The target is a DUF1795 domain-containing protein from Actinomyces.

Target sequence: MSTRFRNTLAVFVLTGSLALAGCGSDSKEAKETSTPGTSTSQQAQGETTSAAPDAKTSAAPDAKTSTAPDPKTSAAQGTTVPDGYKEVTAPTAKITFAVPQDWENLGELSDSQLEELASNVDQSVDQIKTLLAQLDLFVMAQAPDEAGITPNLNVAKQTVPTSVVPDQKTVESLLQKQNATLDSYETVETANGQGVRSAYTLTQAGKTIKGVMLILPNAQKAFTVIYISGSTAEEVKGFADVVVQTAH

Starting minibinder: DRDRDRDRDRDRRERREYLLLLLEILLAQMENSRRLIEMFFDDGDYDDDDDGFDFEEFRESLRRRRRR

Computed backbone of the complex, before any changes:
């Protein structure tokens, strides 16, 4: 009875406990990381999966029952989840990719968690719900990094039903409207086809945020918009690399 | 006891500041997504009803709260 009095103190630090949709985020994670043995992103794979040959597997893909089709491309890009990562899905935008295993999904907050969040920022629960409803997926790390930004990712609900990605000039102009600077622009390949990765720097509330905007096709060839934010370009590039490699 | 109260107050303030920064980042990203969508639909077929969410009104609400 009395023993739970101080356990709650360890939880209220701004360590991402507010994103406690999972609540099992304490030390169990260290052991969980040791169990993601499903991460075989590049190891000895190969012939048994039979999907290696683009030609053969492609030839039987409709069967999809077992043969993950061209999926060796997927295994190189899309289906093998790295150690320490998990798959997440944006249900309306219909894209799946991997994020760090310990990131929490803020779209699954309970009513009491929403009330706490709303109270912390002096907003009504309805305002918070309406804001979060603009996102199809919102996941974040449980604690700020050393520079004080909590790495996070979101997916917009709206997709763009077009085969044309915006060019660098267009992306730069868009970012300038938000007082952000385009740092790099490149095309990337995913299991669903070609997309765009744009790295940028945003200043918000006196802080410098590094971001990546990914425009990636889903399986229906509609473009999805994915944002990744963090403190350093290396950090967000690392997360973006995994999203691109695992998107499907 | 008094130390515990100060720690609790500091933690609330830090949590509030962190959450407000998070919301500002999200608002900027959501506005960019809307602008990106608008670029591909120059005749407004992206559904002008975009939910009616007013990002500027929400931002103004946050500014009012931060002064407290």
């Amino acid at each position: 009875m009395s023993t739970r009095f101080r356990n709650t103190l360890a939880v209220f630090v701004l360590t991402g406990s507010l994103a406690l949709a999972g609540c099992g985020s304490d030390s169990k994670e260290a052991k969980e990381t040791s169990t993601p043995g499903t991460s075989t992103s590049q190891q000895a794979q190969g012939e048994t999966t039979s999907a290696a040959p683009d030609a053969k597997t492609s030839a039987a893909p409709d069967a999809k029952t077992s043969t993950a089709p061209d999926p060796k491309t997927s295994a190189a890009q899309g289906t093998t989840v790295p150690d320490g990562y998990k798959e997440v899905t944006a249900p309306t935008a219909k894209i799946t990719f991997a994020v760090p295993q310990d990131w929490e999904n803020l779209g699954e907050l309970s009513d009491s968690q929403l009330e706490e969040l709303a109270s912390n920022v002096d907003q009504s629960v309805d305002q918070i719900k309406t804001l979060l409803a603009q996102l199809d997926l919102f996941v974040m790390a449980q604690a700020p990094d050393e520079a004080g930004i909590t790495p996070n990712l979101n997916v917009a609900k709206q997709t763009v039903p077009t085969s044309v990605v915006p060019d660098q000039k267009t992306v730069e102009s868009l970012l300038q409207k938000q007082n952000a600077t385009l740092d790099s622009y490149e095309t990337v390949e995913t299991a669903n086809g070609q997309g765009v990765r744009s790295a940028y720097t945003l200043t918000q509330a006196g802080k410098t945020i590094k971001g990546v905007m990914l425009i990636l096709p889903n399986a229906q060839k509609a473009f999805t918009v994915i944002y990744i934010s963090g403190s350093t370009a290396e950090e967000v590039k690392g997360f973006a690399d995994v999203v691109v490699q695992t998107a499907h | 006891d008094r130390d515990r109260d100060r720690d609790r107050d500091r933690d609330r303030r830090e949590r509030r500041e962190y959450l407000l920064l998070l919301l500002e980042i999200l608002l900027a990203q959501m506005e960019n997504s809307r602008r990106l969508i608008e670029m591909f639909f120059d005749d407004g077929d992206y559904d002008d009803d975009d939910d009616g969410f007013d990002f500027e009104e929400f931002r103004e609400s946050l500014r009012r709260r931060r002064r407290r």

All structures and binding outcomes here are computed predictions, not laboratory measurements.

## Trial 1: R59G

The starting design is our first template, the design to beat. Its Arg59, in helix 3, makes no steady target contact. R59G underperforms in silico. The pose shifts, and binder Phe53 loses the target's Leu131, perhaps because flexible glycine loosens the helix.

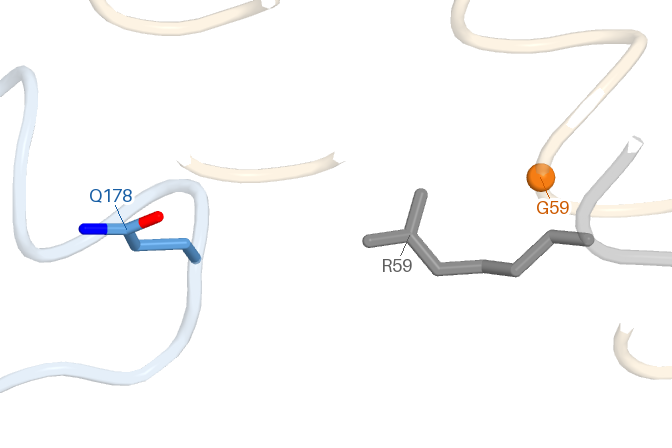
R59G near target Gln178, with the old side chain gray, the new one orange and target residues blue. These views use one predicted model apiece and draw its polar contacts as dashes; the description keeps to bonds found in a majority of the models.

## Trial 2: D11Y+L23V

In binder helix 1, Asp11 has no lasting partner, while Leu23 rests against the target's Val121. The pair is predicted to be neutral and is dropped. Tyr11 finds no partner either, and the shorter Val23 only grazes the target, suggesting that close packing here is dispensable.

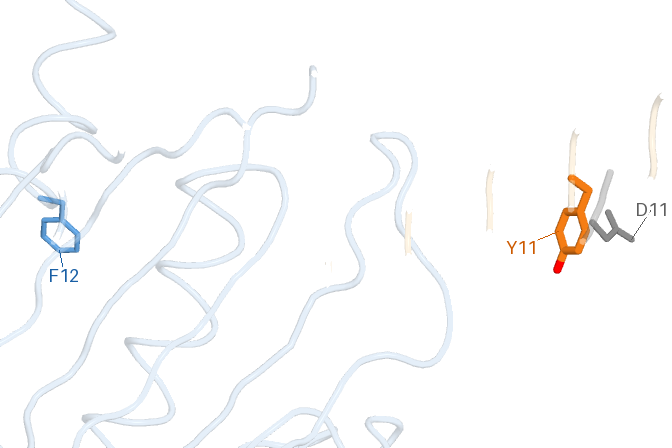
D11Y beside target Phe12.

## Trial 3: F58H+R66E

Binder Phe58, in helix 3, lies against the target's Gln123, Gln127 and Leu131; binder Arg66 has no steady contact. These replacements are predicted to be strongly deleterious. No reliable pose emerges, so contacts cannot show whether the more polar ring, the reversed charge or both are responsible.

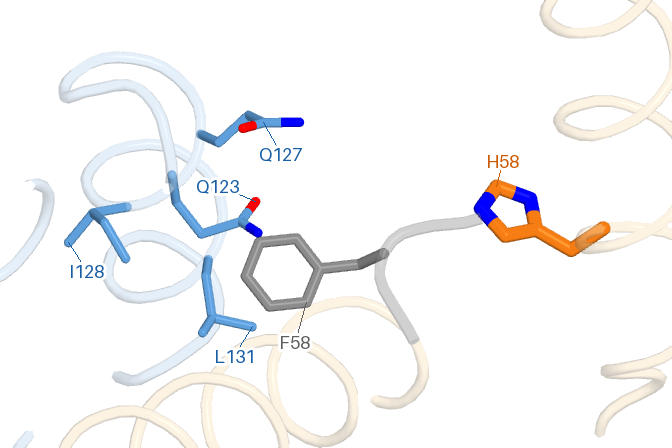
F58H laid onto the template's pose, with target Gln123, Gln127 and Leu131.

## Trial 4: R16S+F53T

Binder Arg16 forms a salt bridge with target Asp122 and hydrogen-bonds to the backbone of target Asn120. Phe53, in a binder loop, covers the target's Thr130, Leu131 and Gln134. R16S+F53T is predicted to diminish binding sharply. The variant cannot be placed with confidence; shortening either side chain might remove an anchor.

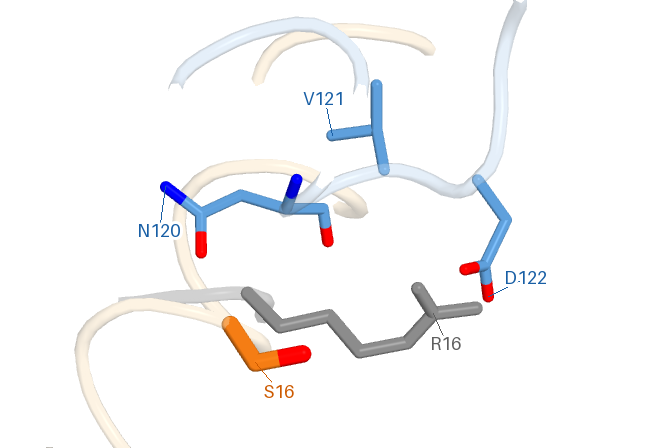
R16S overlaid on the template's pose, with target Asn120, Val121 and Asp122.

## Trial 5: R65A

Binder Arg65, in helix 3, leans on the target's Asp122 and hydrogen-bonds to its backbone. R65A outperforms the template in silico and is carried forward. Alanine merely brushes that loop, but binder Ser61 gains a hydrogen bond to target Gln127, and binder Ile25 reaches target Leu202. A small, helix-friendly residue may let the binder settle differently.

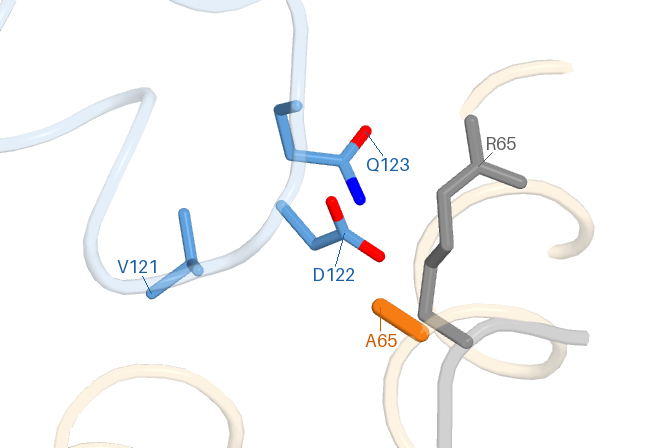
R65A beside target Val121, Asp122 and Gln123.

## Trial 6: E17L+L19F

Binder Leu19 nestles among the target's Val13, Leu117, Asn120 and Val121, whereas binder Glu17 has no steady partner. This pair is predicted to diminish binding. Leu17 stays unengaged, Phe19 keeps only target Leu117 and Val121, and binder Arg16 loses its salt bridge. The rigid ring may fit poorly, though its effect is not isolated.

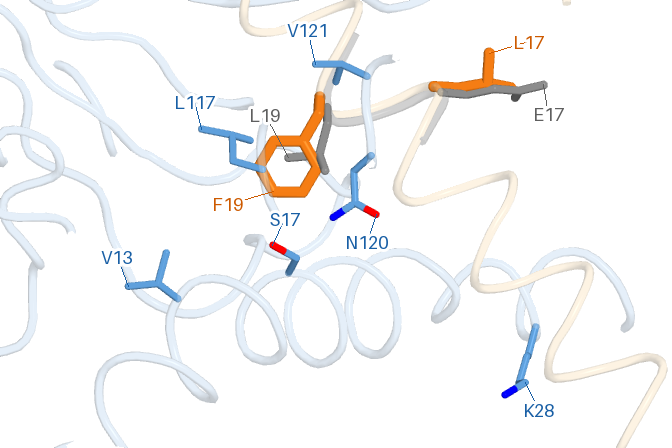
E17L+L19F with target Val13, Leu117, Asn120 and Val121.

## Trial 7: N32M+R35D

Further along helix 1, Asn32 hydrogen-bonds to target Gln178 and the backbone of target Leu174, and Arg35 lies against the target's Leu174 and Lys177. Together the replacements are predicted to boost binding, and both join the template.

Met32 fits among the target's Leu174, Leu175, Gln178 and Tyr227, while Asp35 forms a salt bridge with Lys177. Either could explain the gain: methionine suits a largely hydrophobic patch, and aspartate turns like charges into opposite ones.

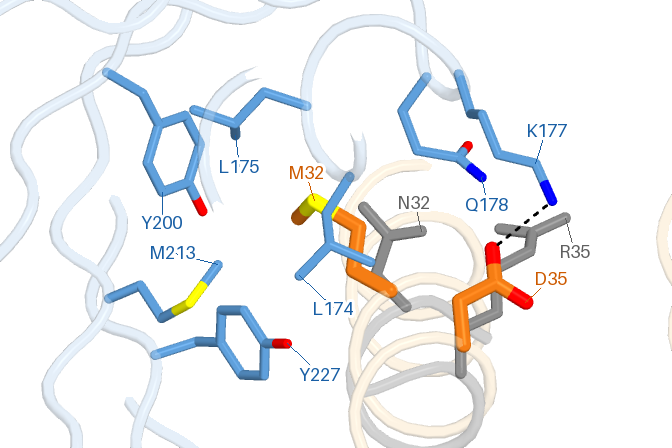
N32M+R35D with target Leu174, Leu175, Lys177, Gln178 and Tyr227.

## Trial 8: F41A+F58E

The binder's Phe41 touches target Pro161, and its Phe58 touches target Gln127 and Leu131. Replacing both is predicted to be neutral, so the template stays. The new side chains only skim those partners. Neither ring seems essential here, although small contact changes elsewhere may compensate.

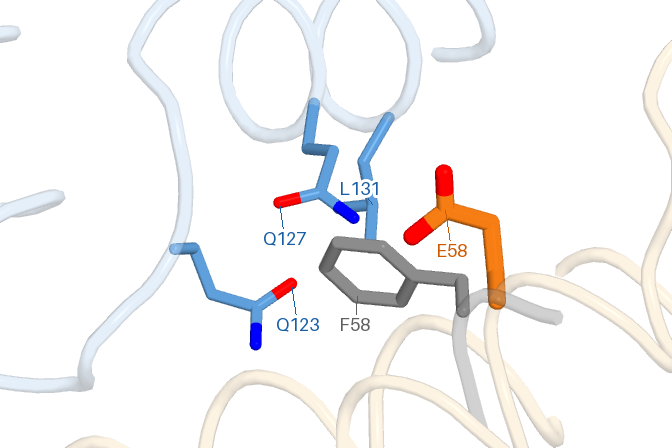
F58E with target Gln123, Gln127 and Leu131.

## Trial 9: Y18R

Binder Tyr18 sits against the target's Pro144 in this template. Y18R performs about as well in silico and is not kept. Arginine touches the same proline, its long stem presumably standing in for the ring.

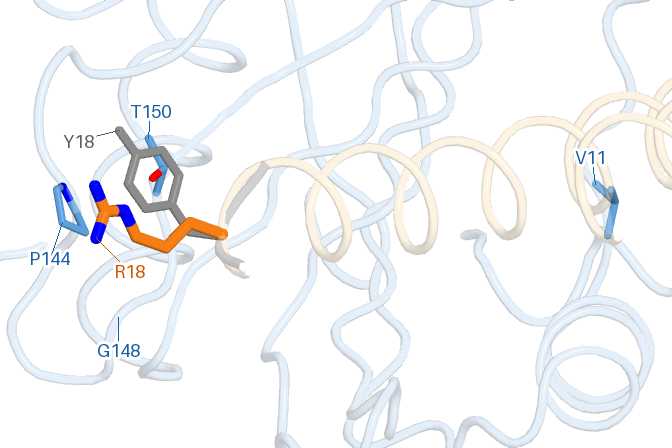
Y18R near target Pro144, Gly148 and Thr150.

## Trial 10: L21I

Leu21, in binder helix 1, contacts the target's Gln204 and Lys207. L21I is predicted to be deleterious. Isoleucine trades Gln204 for target Ala205, and binder Arg16 loses its hydrogen bond to target Asn120. Branching closer to the backbone may nudge the helix out of position.

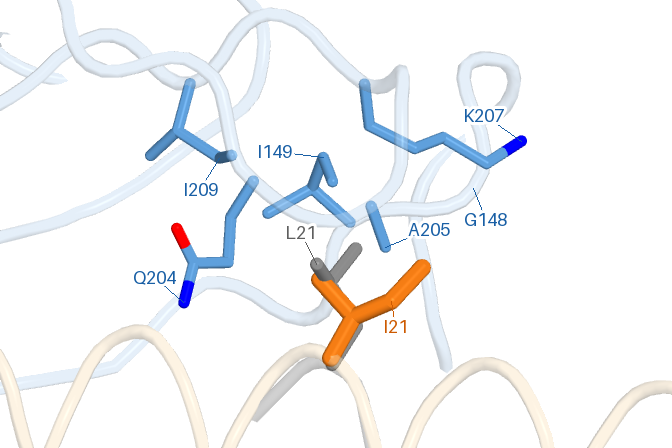
L21I with target Gln204, Ala205 and Lys207.

## Trial 11: Y18R+F40Y

The replacement beside target Pro144 returns, joined by one at binder Phe40, which rests on the target's Val160 and Val164. The combination is predicted to be neutral and is set aside. Arg18 keeps the proline contact; Tyr40 meets target Val160 and Thr162 and hydrogen-bonds to Val164's backbone. That bond may only repay the cost of taking a hydroxyl out of water.

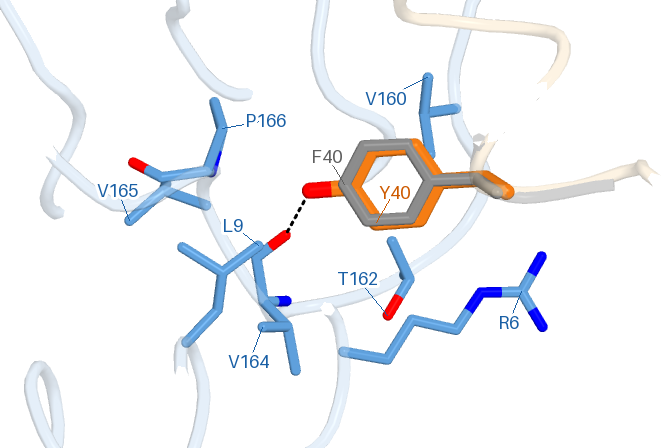
F40Y with target Val160, Thr162 and Val164.

## Trial 12: R16K

Binder Arg16 holds the target's Asp122 and the backbone of its Asn120. With lysine instead, predicted binding hardly changes, and the template stands. Lys16 makes only glancing contact with Asn120, which suggests that arginine's polar links contribute little here.

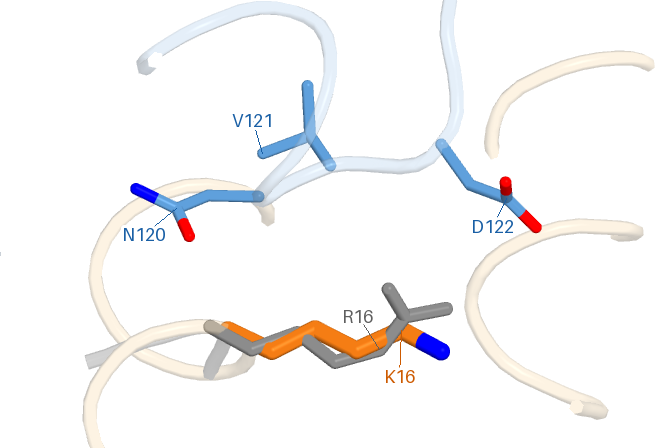
R16K near target Asn120 and Asp122.

## Trial 13: F40Y+F53Y

Two binder rings gain hydroxyls: Phe40, on target Val160 and Val164, and Phe53, on target Thr130, Leu131 and Gln134. The variant roughly matches the template in silico and is not adopted. Tyr40 again bonds to Val164's backbone and Tyr53 retains its neighbors, so the rings apparently do much the same work.

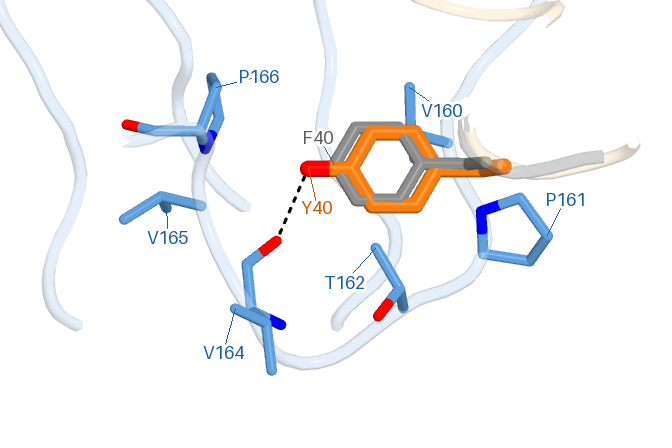
F40Y beside target Val160, Pro161, Thr162 and Val164.

## Trial 14: F53Y

Now binder Phe53 changes alone, over the same target patch. The replacement is predicted to be neutral, and phenylalanine stays. Tyr53 keeps the target's Thr130 and Leu131 but lets go of Gln134, seemingly at little cost.

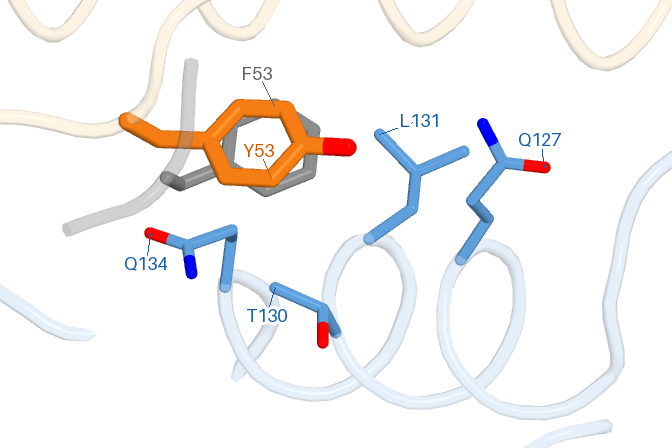
F53Y with target Thr130, Leu131 and Gln134.

## Trial 15: S33T+D50F

Binder Ser33 hydrogen-bonds to the target's Tyr227, while Asp50, in binder helix 2, has no steady contact. The pair is predicted to be beneficial and enters the template. Thr33 preserves the bonding to Tyr227. Phe50 settles against target Gln134 and Gln158, its backbone hydrogen-bonding to Gln134. This new foothold is a plausible cause, but neither replacement is tested alone.

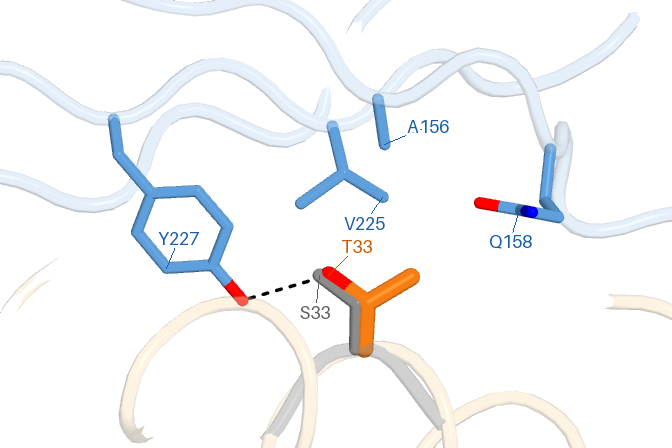
S33T with target Ala156, Gln158, Val225 and Tyr227.

## Trial 16: E31M+I37V

In binder helix 1, Glu31 hydrogen-bonds to target Gln178 and Ile37 touches target Gln158. The predicted effect is neutral, leaving the template unchanged. Met31 now leans on Gln178, and Val37 keeps Gln158 while adding target Val160. Gains and losses across the interface probably cancel.

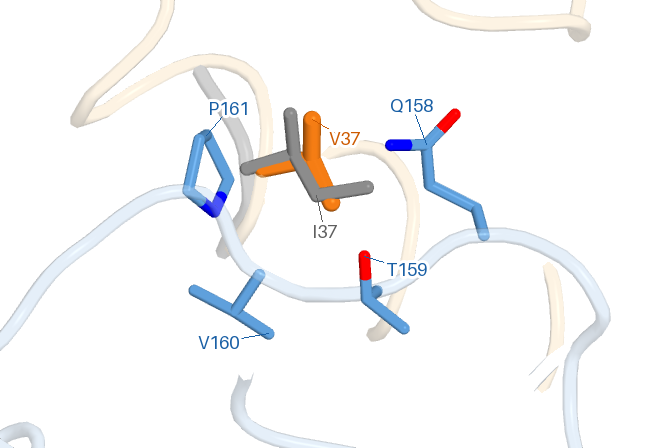
I37V with target Gln158 and Val160.

## Trial 17: A28I+F53Y

Binder Ala28 abuts the target's Gln178, and binder Phe53 still covers target Thr130, Leu131 and Gln134. This variant underperforms in silico. Ile28 adds contact with target Leu202, but Tyr53 disengages and binder Phe50 loses its hydrogen bond. Since F53Y is tolerated in the earlier template, the extra bulk at position 28 or the changed surroundings of Tyr53 may be responsible.

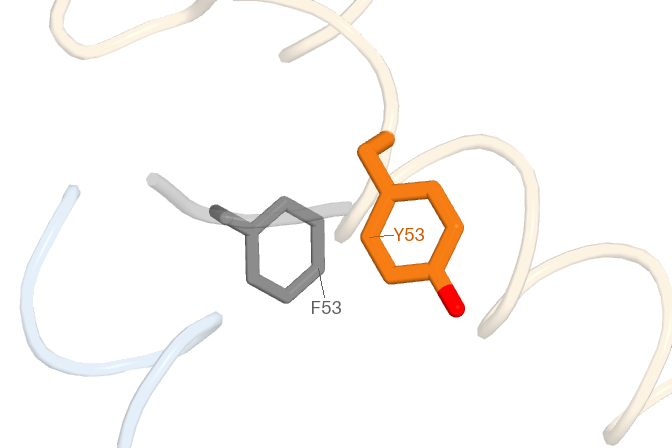
F53Y, with the old binder laid onto the new pose.

## Trial 18: R16K+F40Y

Binder Arg16 pairs with target Asp122, and binder Phe40 lies on target Val160, Thr162 and Pro166. The replacements are predicted to be neutral and are left out. Lys16 keeps the salt bridge, and Tyr40 stays on the same loop, so conserving charge and ring appears sufficient.

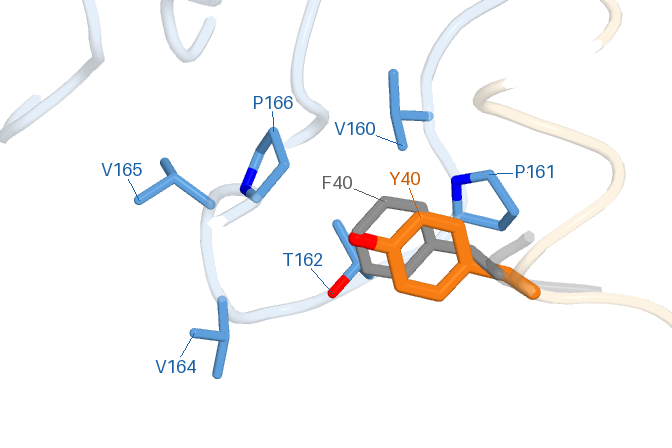
F40Y with target Val160, Pro161, Thr162 and Pro166.

## The final design

The best design carries N32M+S33T+R35D+D50F+R65A. It far outperforms the start in silico, with a confidently predicted interface.

Final sequence: DRDRDRDRDRDRRERREYLLLLLEILLAQMEMTRDLIEMFFDDGDYDDDFDGFDFEEFRESLRRARRR

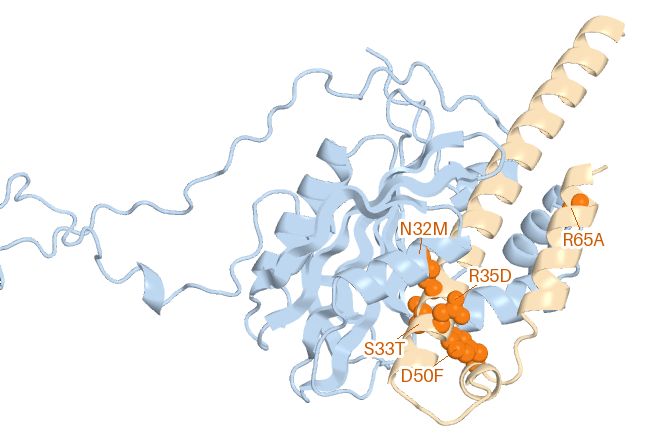
The final complex, with the target pale blue, the binder pale orange and changed side chains as orange spheres.

## What this target wants

The predictions favor a long helix with a hydrophobic face. Binder Leu19, Leu22, Ile25 and Leu26 meet the target's Val121, Met140, Ile209 and Phe138, respectively, while binder Leu36 and Phe40 cover the target loop around Val160. Between them, binder Gln29 hydrogen-bonds to target Asn154, Tyr200 and Ser229. Of these positions, only 19 and 40 are varied, so the others' importance rests on modelled contacts.

The favored binder combines hydrophobic Met32 near target Leu174 with acidic Asp35 facing target Lys177, and hydroxyl-bearing Thr33 at target Tyr227 with aromatic Phe50 at target Gln134. Each pair is supported only jointly, whereas the small Ala65 is favored on its own. Position 16 accepts arginine or lysine, 18 tyrosine or arginine, and 40 phenylalanine or tyrosine.

The predictions argue against glycine at binder position 59 and isoleucine at 21, against the bulkier pairs E17L+L19F and A28I+F53Y, and most strongly against F58H+R66E and R16S+F53T.